Biochemist: The target is bacterial dihydrofolate reductase, with this sequence: MLVSIIVAMAKNRVIGRKGELPWHLPSDLQRFKQLTMGHTLVMGRRTFESIGRVLPGRRTIVLSRDPDYSAADCAVATNIKTALQLASPAEELFICGGADIYRQTLPLVEKIYLTELDVEIEGDRHFPTVSSREFEIIQTLQIEDKLNYRFSILQRCA

The starting minibinder is: SNREIQLKIAEILGKQFKGLAKRSSLKSAMEKYAPIAAEWFKDLSKDELELAIKEFAKAGGMSEKDFKAILRRVEFLIENPSN

All structures and binding effects here are computed predictions, not laboratory measurements.

The first trial pairs binder mutations I12V and G19L. Tell me whether they leave binding better or worse.

Structural biologist: Far worse, the prediction says. In the binder's first helix, I12 rests against target L108 and G19 grazes target A158. The variant cannot be placed reliably on the target. Valine may be too short or leucine too bulky, but their effects can't be separated.

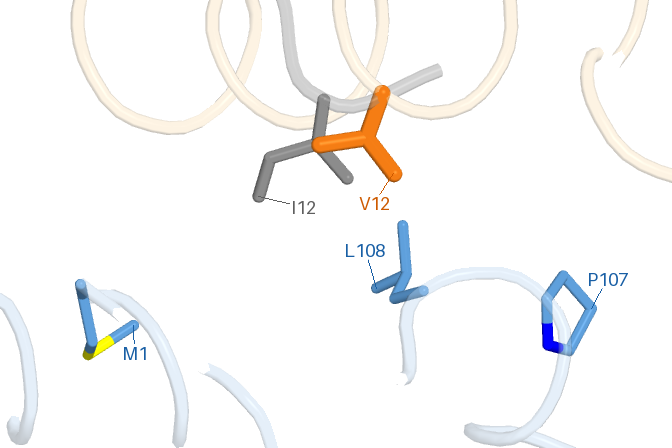
Binder mutation I12V, with the old side chain gray, the new one orange, and target M1, P107 and L108 blue. Dashes in these pictures mark polar contacts in a single prediction; only those that persist from model to model count as bonds in the text.

Biochemist: Is the starting binder improved by L13M with K32E?

Structural biologist: It appears not; predicted binding worsens sharply. Methionine keeps the leucine's contact with target L108. In the binder's second helix, however, K32 forms a salt bridge with target E134, and glutamate puts like charges together instead. Repulsion is a plausible cause, though methionine may contribute.

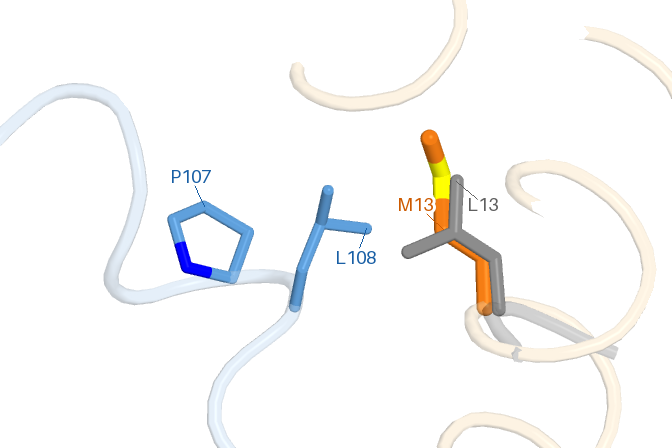
Binder mutation L13M beside target P107 and L108.

Biochemist: What is your verdict on S1G: a help, a hindrance, or neither?

Structural biologist: Neither, as modelled. The serine at the binder's tip only brushes target Q85, and glycine makes no lasting contact, so there seems little to lose. The starting design remains the current lead.

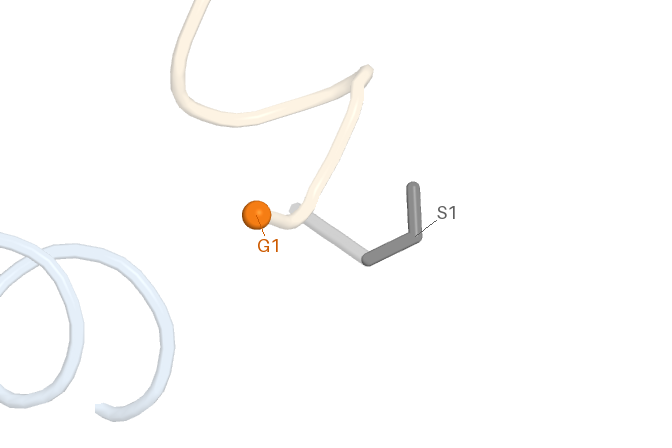
Binder mutation S1G, with the old binder overlaid on the new pose and no target residue near enough to draw.

Biochemist: Does Q6S leave binding better or worse?

Structural biologist: Better, by prediction. This first-helix glutamine hardly touches target K81, whereas serine hydrogen-bonds to it, and binder I9 now also lies against that lysine. The smaller side chain may let K81 settle against the helix. Q6S is carried forward into the current lead.

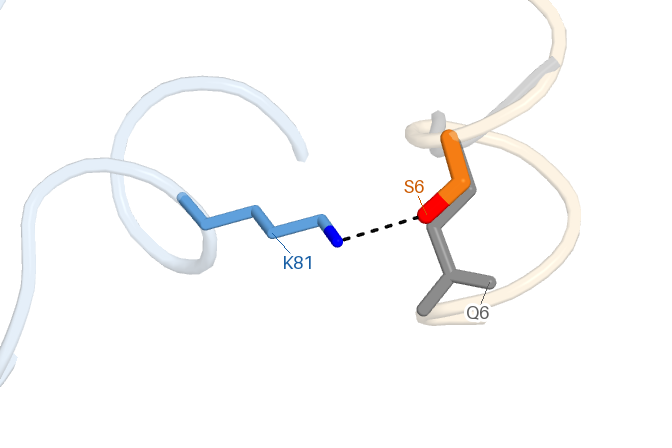
Binder mutation Q6S beside target K81.

Biochemist: Is the current lead improved by L13V?

Structural biologist: Apparently not; computed binding falls steeply. Valine still meets target L108 and adds P107, while binder Y33 and I36 gain contacts. But binder I9 and I12 both lose target L108, and binder Q16 loses its hydrogen bond to the backbone of target P107. The shorter, branched side chain seems to shift how the helices sit, and the new contacts don't compensate.

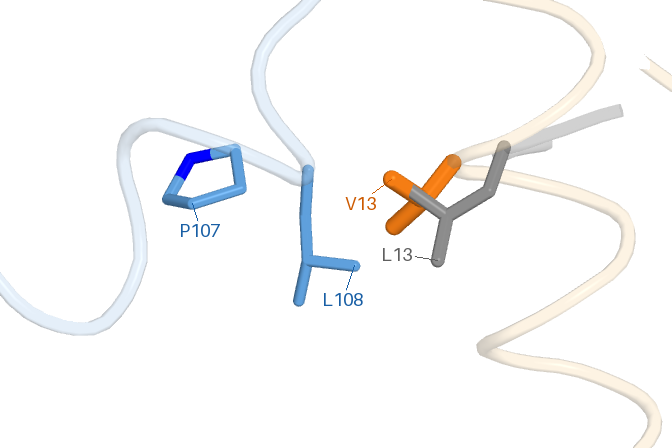
Binder mutation L13V with target P107 and L108.

Biochemist: Are N2I and W40V together a help, a hindrance, or neither?

Structural biologist: A large predicted hindrance. Binder N2 hydrogen-bonds to target K81. W40, on the binder's second helix, spreads across target I80, K81, L84 and L108, and its backbone also hydrogen-bonds to K81. With both replaced, no dependable binding arrangement emerges. Valine probably cannot cover the surface that tryptophan's broad rings do, though N2I may also matter.

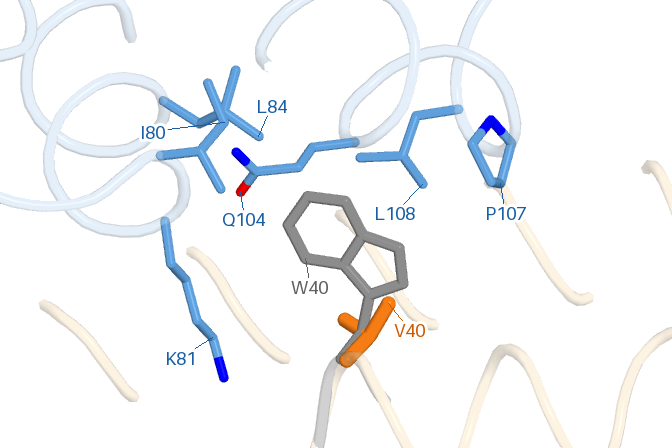
Binder mutation W40V, overlaid on the earlier pose, among target I80, K81, L84 and L108.

Biochemist: Tell me whether S6Q with W40V binds better or worse than the current lead.

Structural biologist: Far worse in the prediction. Binder S6 and W40 both engage target K81, and without them the binder's placement is uncertain. Since S6Q restores the original glutamine, this is simply the starting design plus W40V. That design has a defined interface, which points to the missing tryptophan.

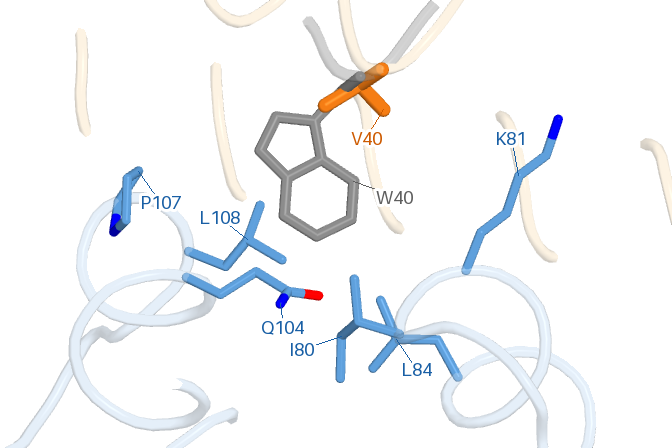
Binder mutation W40V with target I80, K81, L84, Q104, P107 and L108.

Biochemist: Do S1K and D43T improve the binder?

Structural biologist: It seems not; expected binding is much poorer. Binder S1 only skims target Q85, but D43, in a binder loop, forms a salt bridge with target K81. The variant finds no convincing position. Removing an acid and adding a lysine may both be unfavorable near that positive charge.

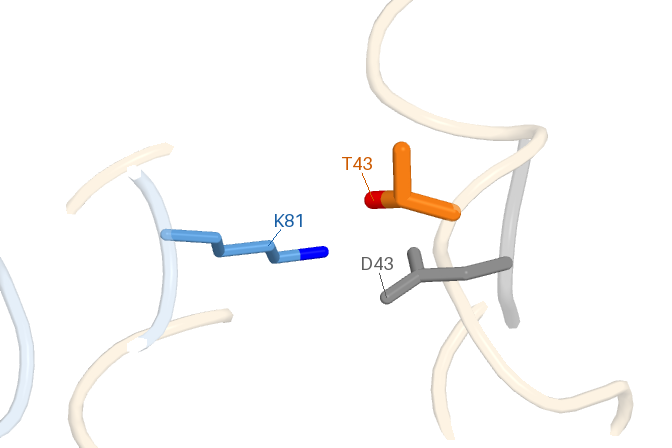
Binder mutation D43T, overlaid on the earlier pose, near target K81.

Biochemist: How do you judge D43E with L44D: help, hindrance, or neither?

Structural biologist: A major hindrance, as computed. The salt bridge from binder D43 to target K81 disappears, as does the faint touch from binder L44, and neither new acid holds a target contact. Keeping the negative charge is evidently insufficient here. Glutamate's extra length, or a charge replacing leucine, may rearrange the loop.

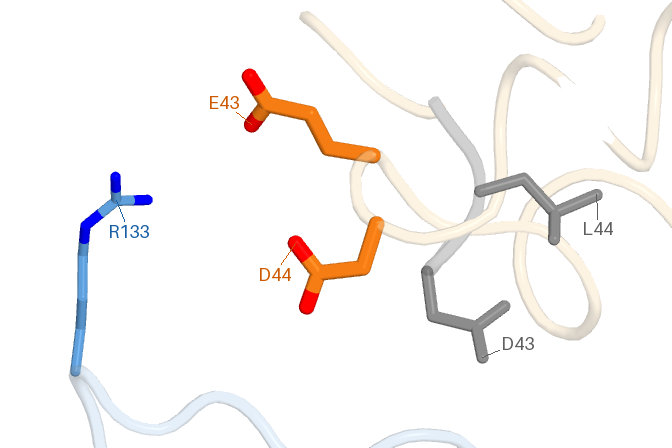
Binder mutations D43E and L44D, with the old binder overlaid on the new pose and target R133 shown.

Biochemist: Is binding better or worse with Q16E and G19F?

Structural biologist: Predicted binding is much worse. Binder Q16 hydrogen-bonds to the backbone of target P107 and leans on R156, while binder G19 just reaches target A158. The variant has no trustworthy placement. Either the new charge or the bulky ring could be responsible.

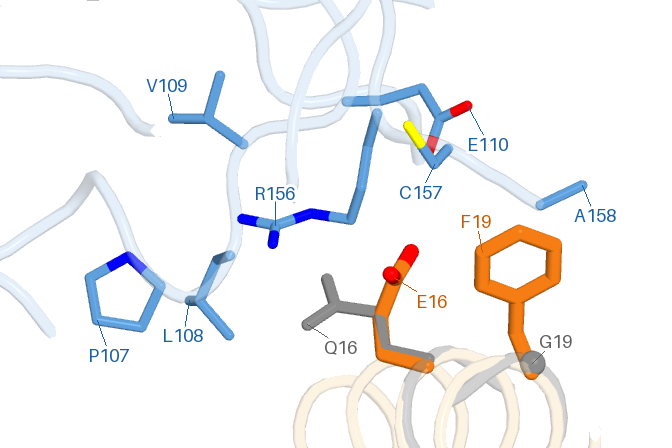
Binder mutations Q16E and G19F, overlaid on the earlier pose, near target P107, R156 and A158.

Biochemist: Is the binder improved by Q16E alone?

Structural biologist: It appears not; modelled binding again drops sharply. This mutation suffices to leave the complex ill defined. Glutamine's amide can donate a hydrogen bond to the backbone carbonyl of target P107, while charged glutamate cannot. That probably outweighs any attraction to target R156.

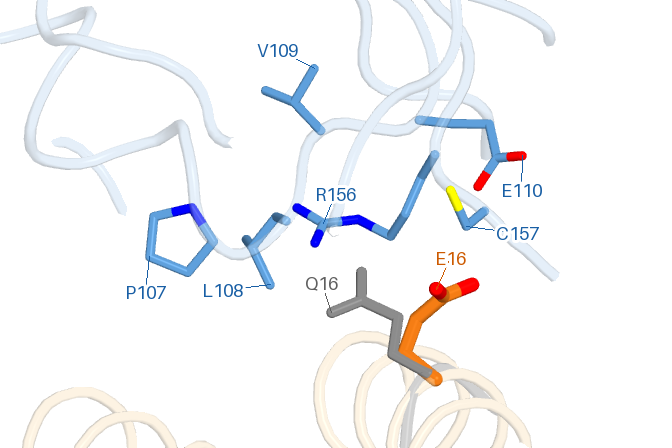
Binder mutation Q16E, overlaid on the earlier pose, near target P107, E110 and R156.

Biochemist: Your verdict on R23Y with Y33S: help, hindrance, or neither?

Structural biologist: A severe hindrance, by prediction. Binder R23 lies against target C157 and A158 and hydrogen-bonds to their backbone, whereas tyrosine there merely grazes target R133. Binder Y33 lightly touches target R156, and serine makes no stable contact. Losing arginine's hold on the target's tail is a likely cause, but the lost ring could matter too.

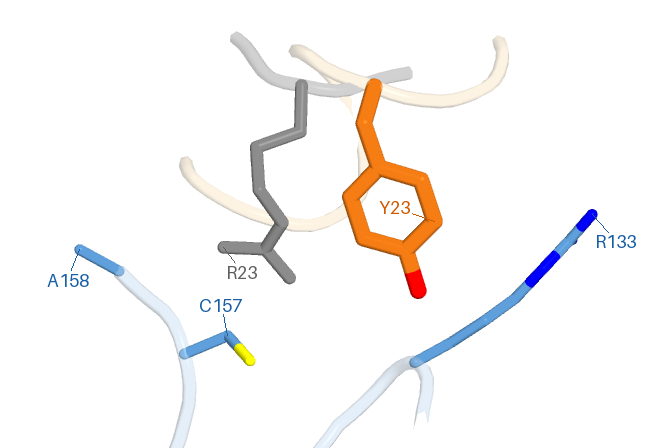
Binder mutation R23Y with target R133, C157 and A158.

Biochemist: Does L13N leave binding better or worse?

Structural biologist: Far worse, as modelled. The binder's leucine sits against target L108, and with asparagine no reliable complex emerges. A polar amide is presumably costly to bury against a hydrocarbon side chain that offers no hydrogen-bond partner.

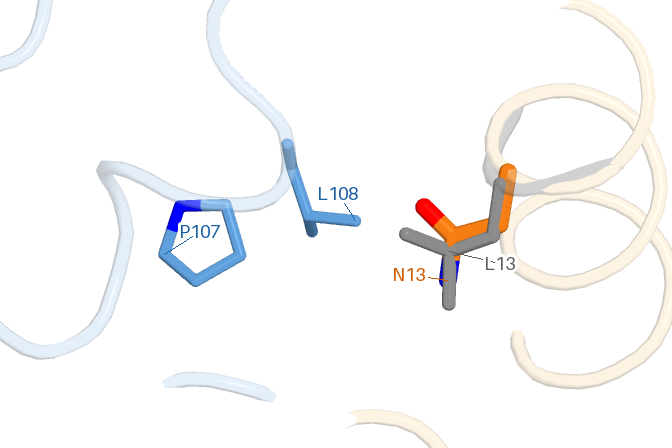
Binder mutation L13N, overlaid on the earlier pose, beside target P107 and L108.

Biochemist: Is the current lead improved by Q16N with S24D?

Structural biologist: It appears so; predicted binding strengthens. Asparagine retains the amide, the bond to target P107's backbone and the packing against target R156, and adds a hydrogen bond to that arginine. Farther along the first helix, binder S24 has no steady partner, but aspartate rests against target R133.

Binder L13 also gains target P107, binder L20 meets target E134, and binder R23 trades a hydrogen bond to the target backbone at C157 for one at R133. The helix may seat more snugly, though neither mutation can be credited alone. Both join Q6S in the current lead.

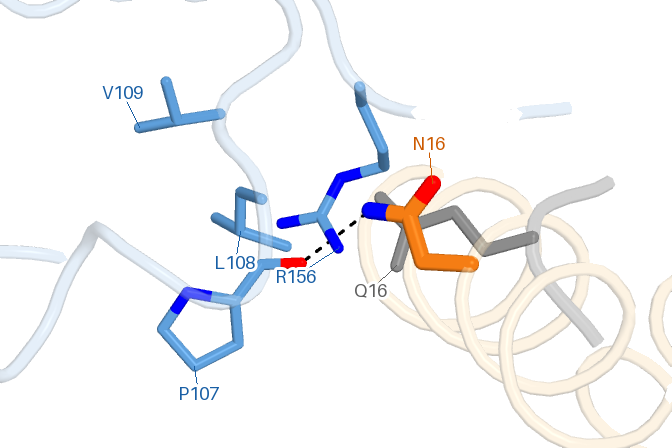
Binder mutation Q16N with target P107, L108, V109 and R156.

Biochemist: Would you call I9K a help, a hindrance, or neither?

Structural biologist: A large hindrance in the prediction. Binder I9 nestles against target K81 and L108, and with lysine the binder has no clear placement. This likely reflects putting a positive charge against both a hydrophobic side chain and another lysine.

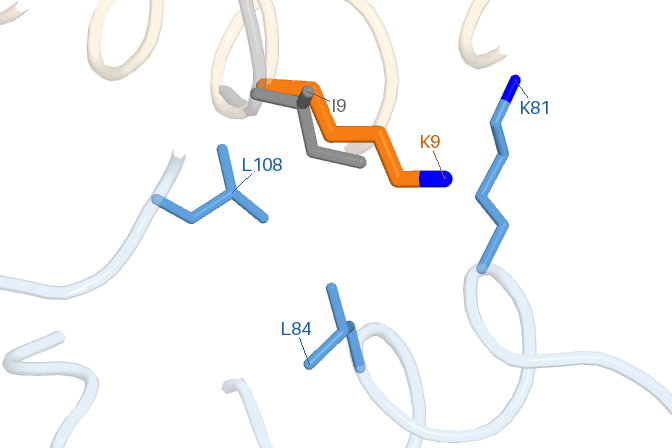
Binder mutation I9K, overlaid on the earlier pose, near target K81, L84 and L108.

Biochemist: Tell me whether K22Q makes binding better or worse.

Structural biologist: Neither; computed binding looks about equal. Lysine and glutamine alike only brush target A158 from the first helix. A salt bridge appears between binder D24 and target R133, but brings no evident gain, and the mutation is not kept.

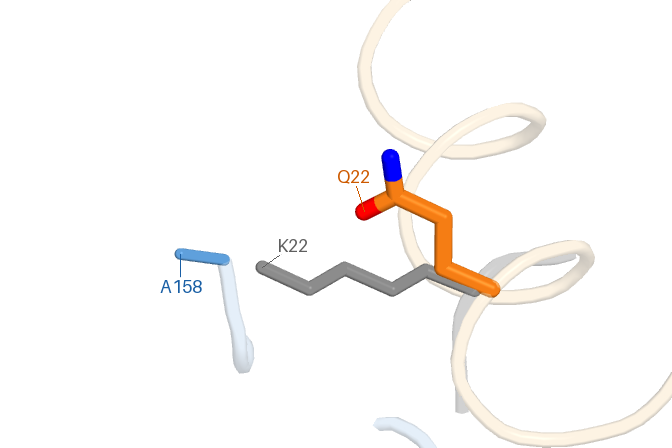
Binder mutation K22Q beside target A158.

Biochemist: Is the binder improved by L13R?

Structural biologist: Apparently not; predicted binding is far weaker. Binder L13 fits against target P107 and L108, and arginine leaves the binding position unresolved. A long, charged side chain probably suits that nonpolar patch poorly.

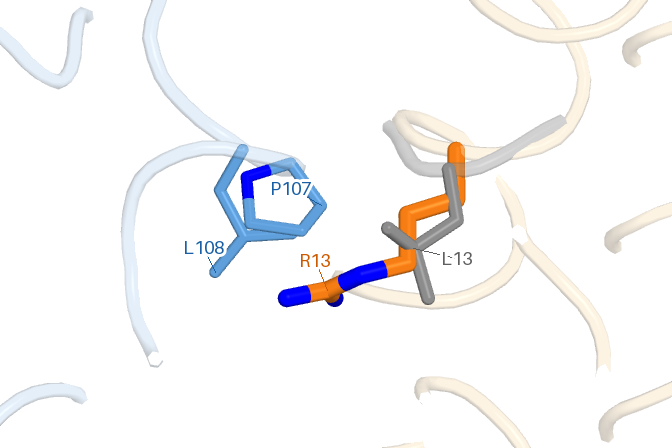
Binder mutation L13R, overlaid on the earlier pose, beside target P107 and L108.

Biochemist: Which design comes out best overall?

Structural biologist: The one carrying Q6S, Q16N and S24D. It is predicted to bind far better than the start, and its interface is modelled with confidence. Its sequence is: SNREISLKIAEILGKNFKGLAKRDSLKSAMEKYAPIAAEWFKDLSKDELELAIKEFAKAGGMSEKDFKAILRRVEFLIENPSN

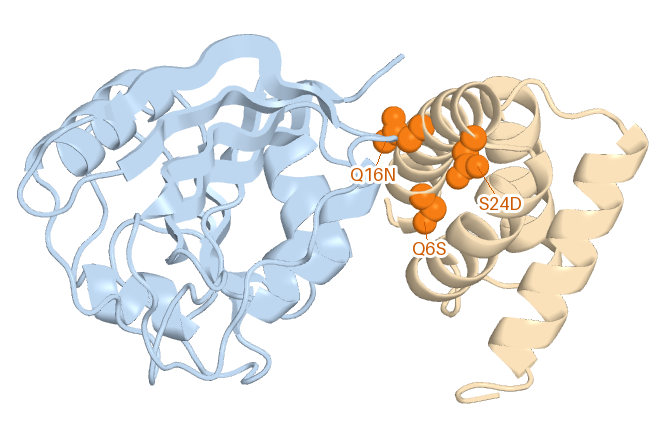
The whole final complex, with the target pale blue, the binder pale orange, and the side chains from Q6S, Q16N and S24D as orange spheres.

Biochemist: What does this target want from a binder?

Structural biologist: The predictions favor a hydrophobic center over target I80, L84, P107 and L108, supplied by binder I5, I9, I12, L13, I36 and W40. The clearest evidence supports a broad aromatic side chain at binder position 40, a nonpolar one at 9, and leucine at 13, where even valine fares badly.

Around that center, they favor well-placed polar partners. Target K81 takes a hydrogen bond from the small binder S6 and a salt bridge from binder D43. Binder position 16 suits a neutral amide that can donate to target P107's backbone, with asparagine, alongside binder D24, doing best. Binder K32 supplies a positive charge for target E134, binder Y33 hydrogen-bonds to the same glutamate, and binder R23 and D24 engage target R133.

The predictions argue against charge at binder position 9, polar or shorter side chains at 13, an acid at 16, and shrinking W40. Reversing binder K32's charge, replacing R23 and disturbing the loop at 43 and 44 also look risky, though those changes appear only in paired mutations. Single changes at the binder's peripheral positions 1 and 22 make little difference. The favored approach is to preserve the hydrophobic center and refine the polar contacts at its rim.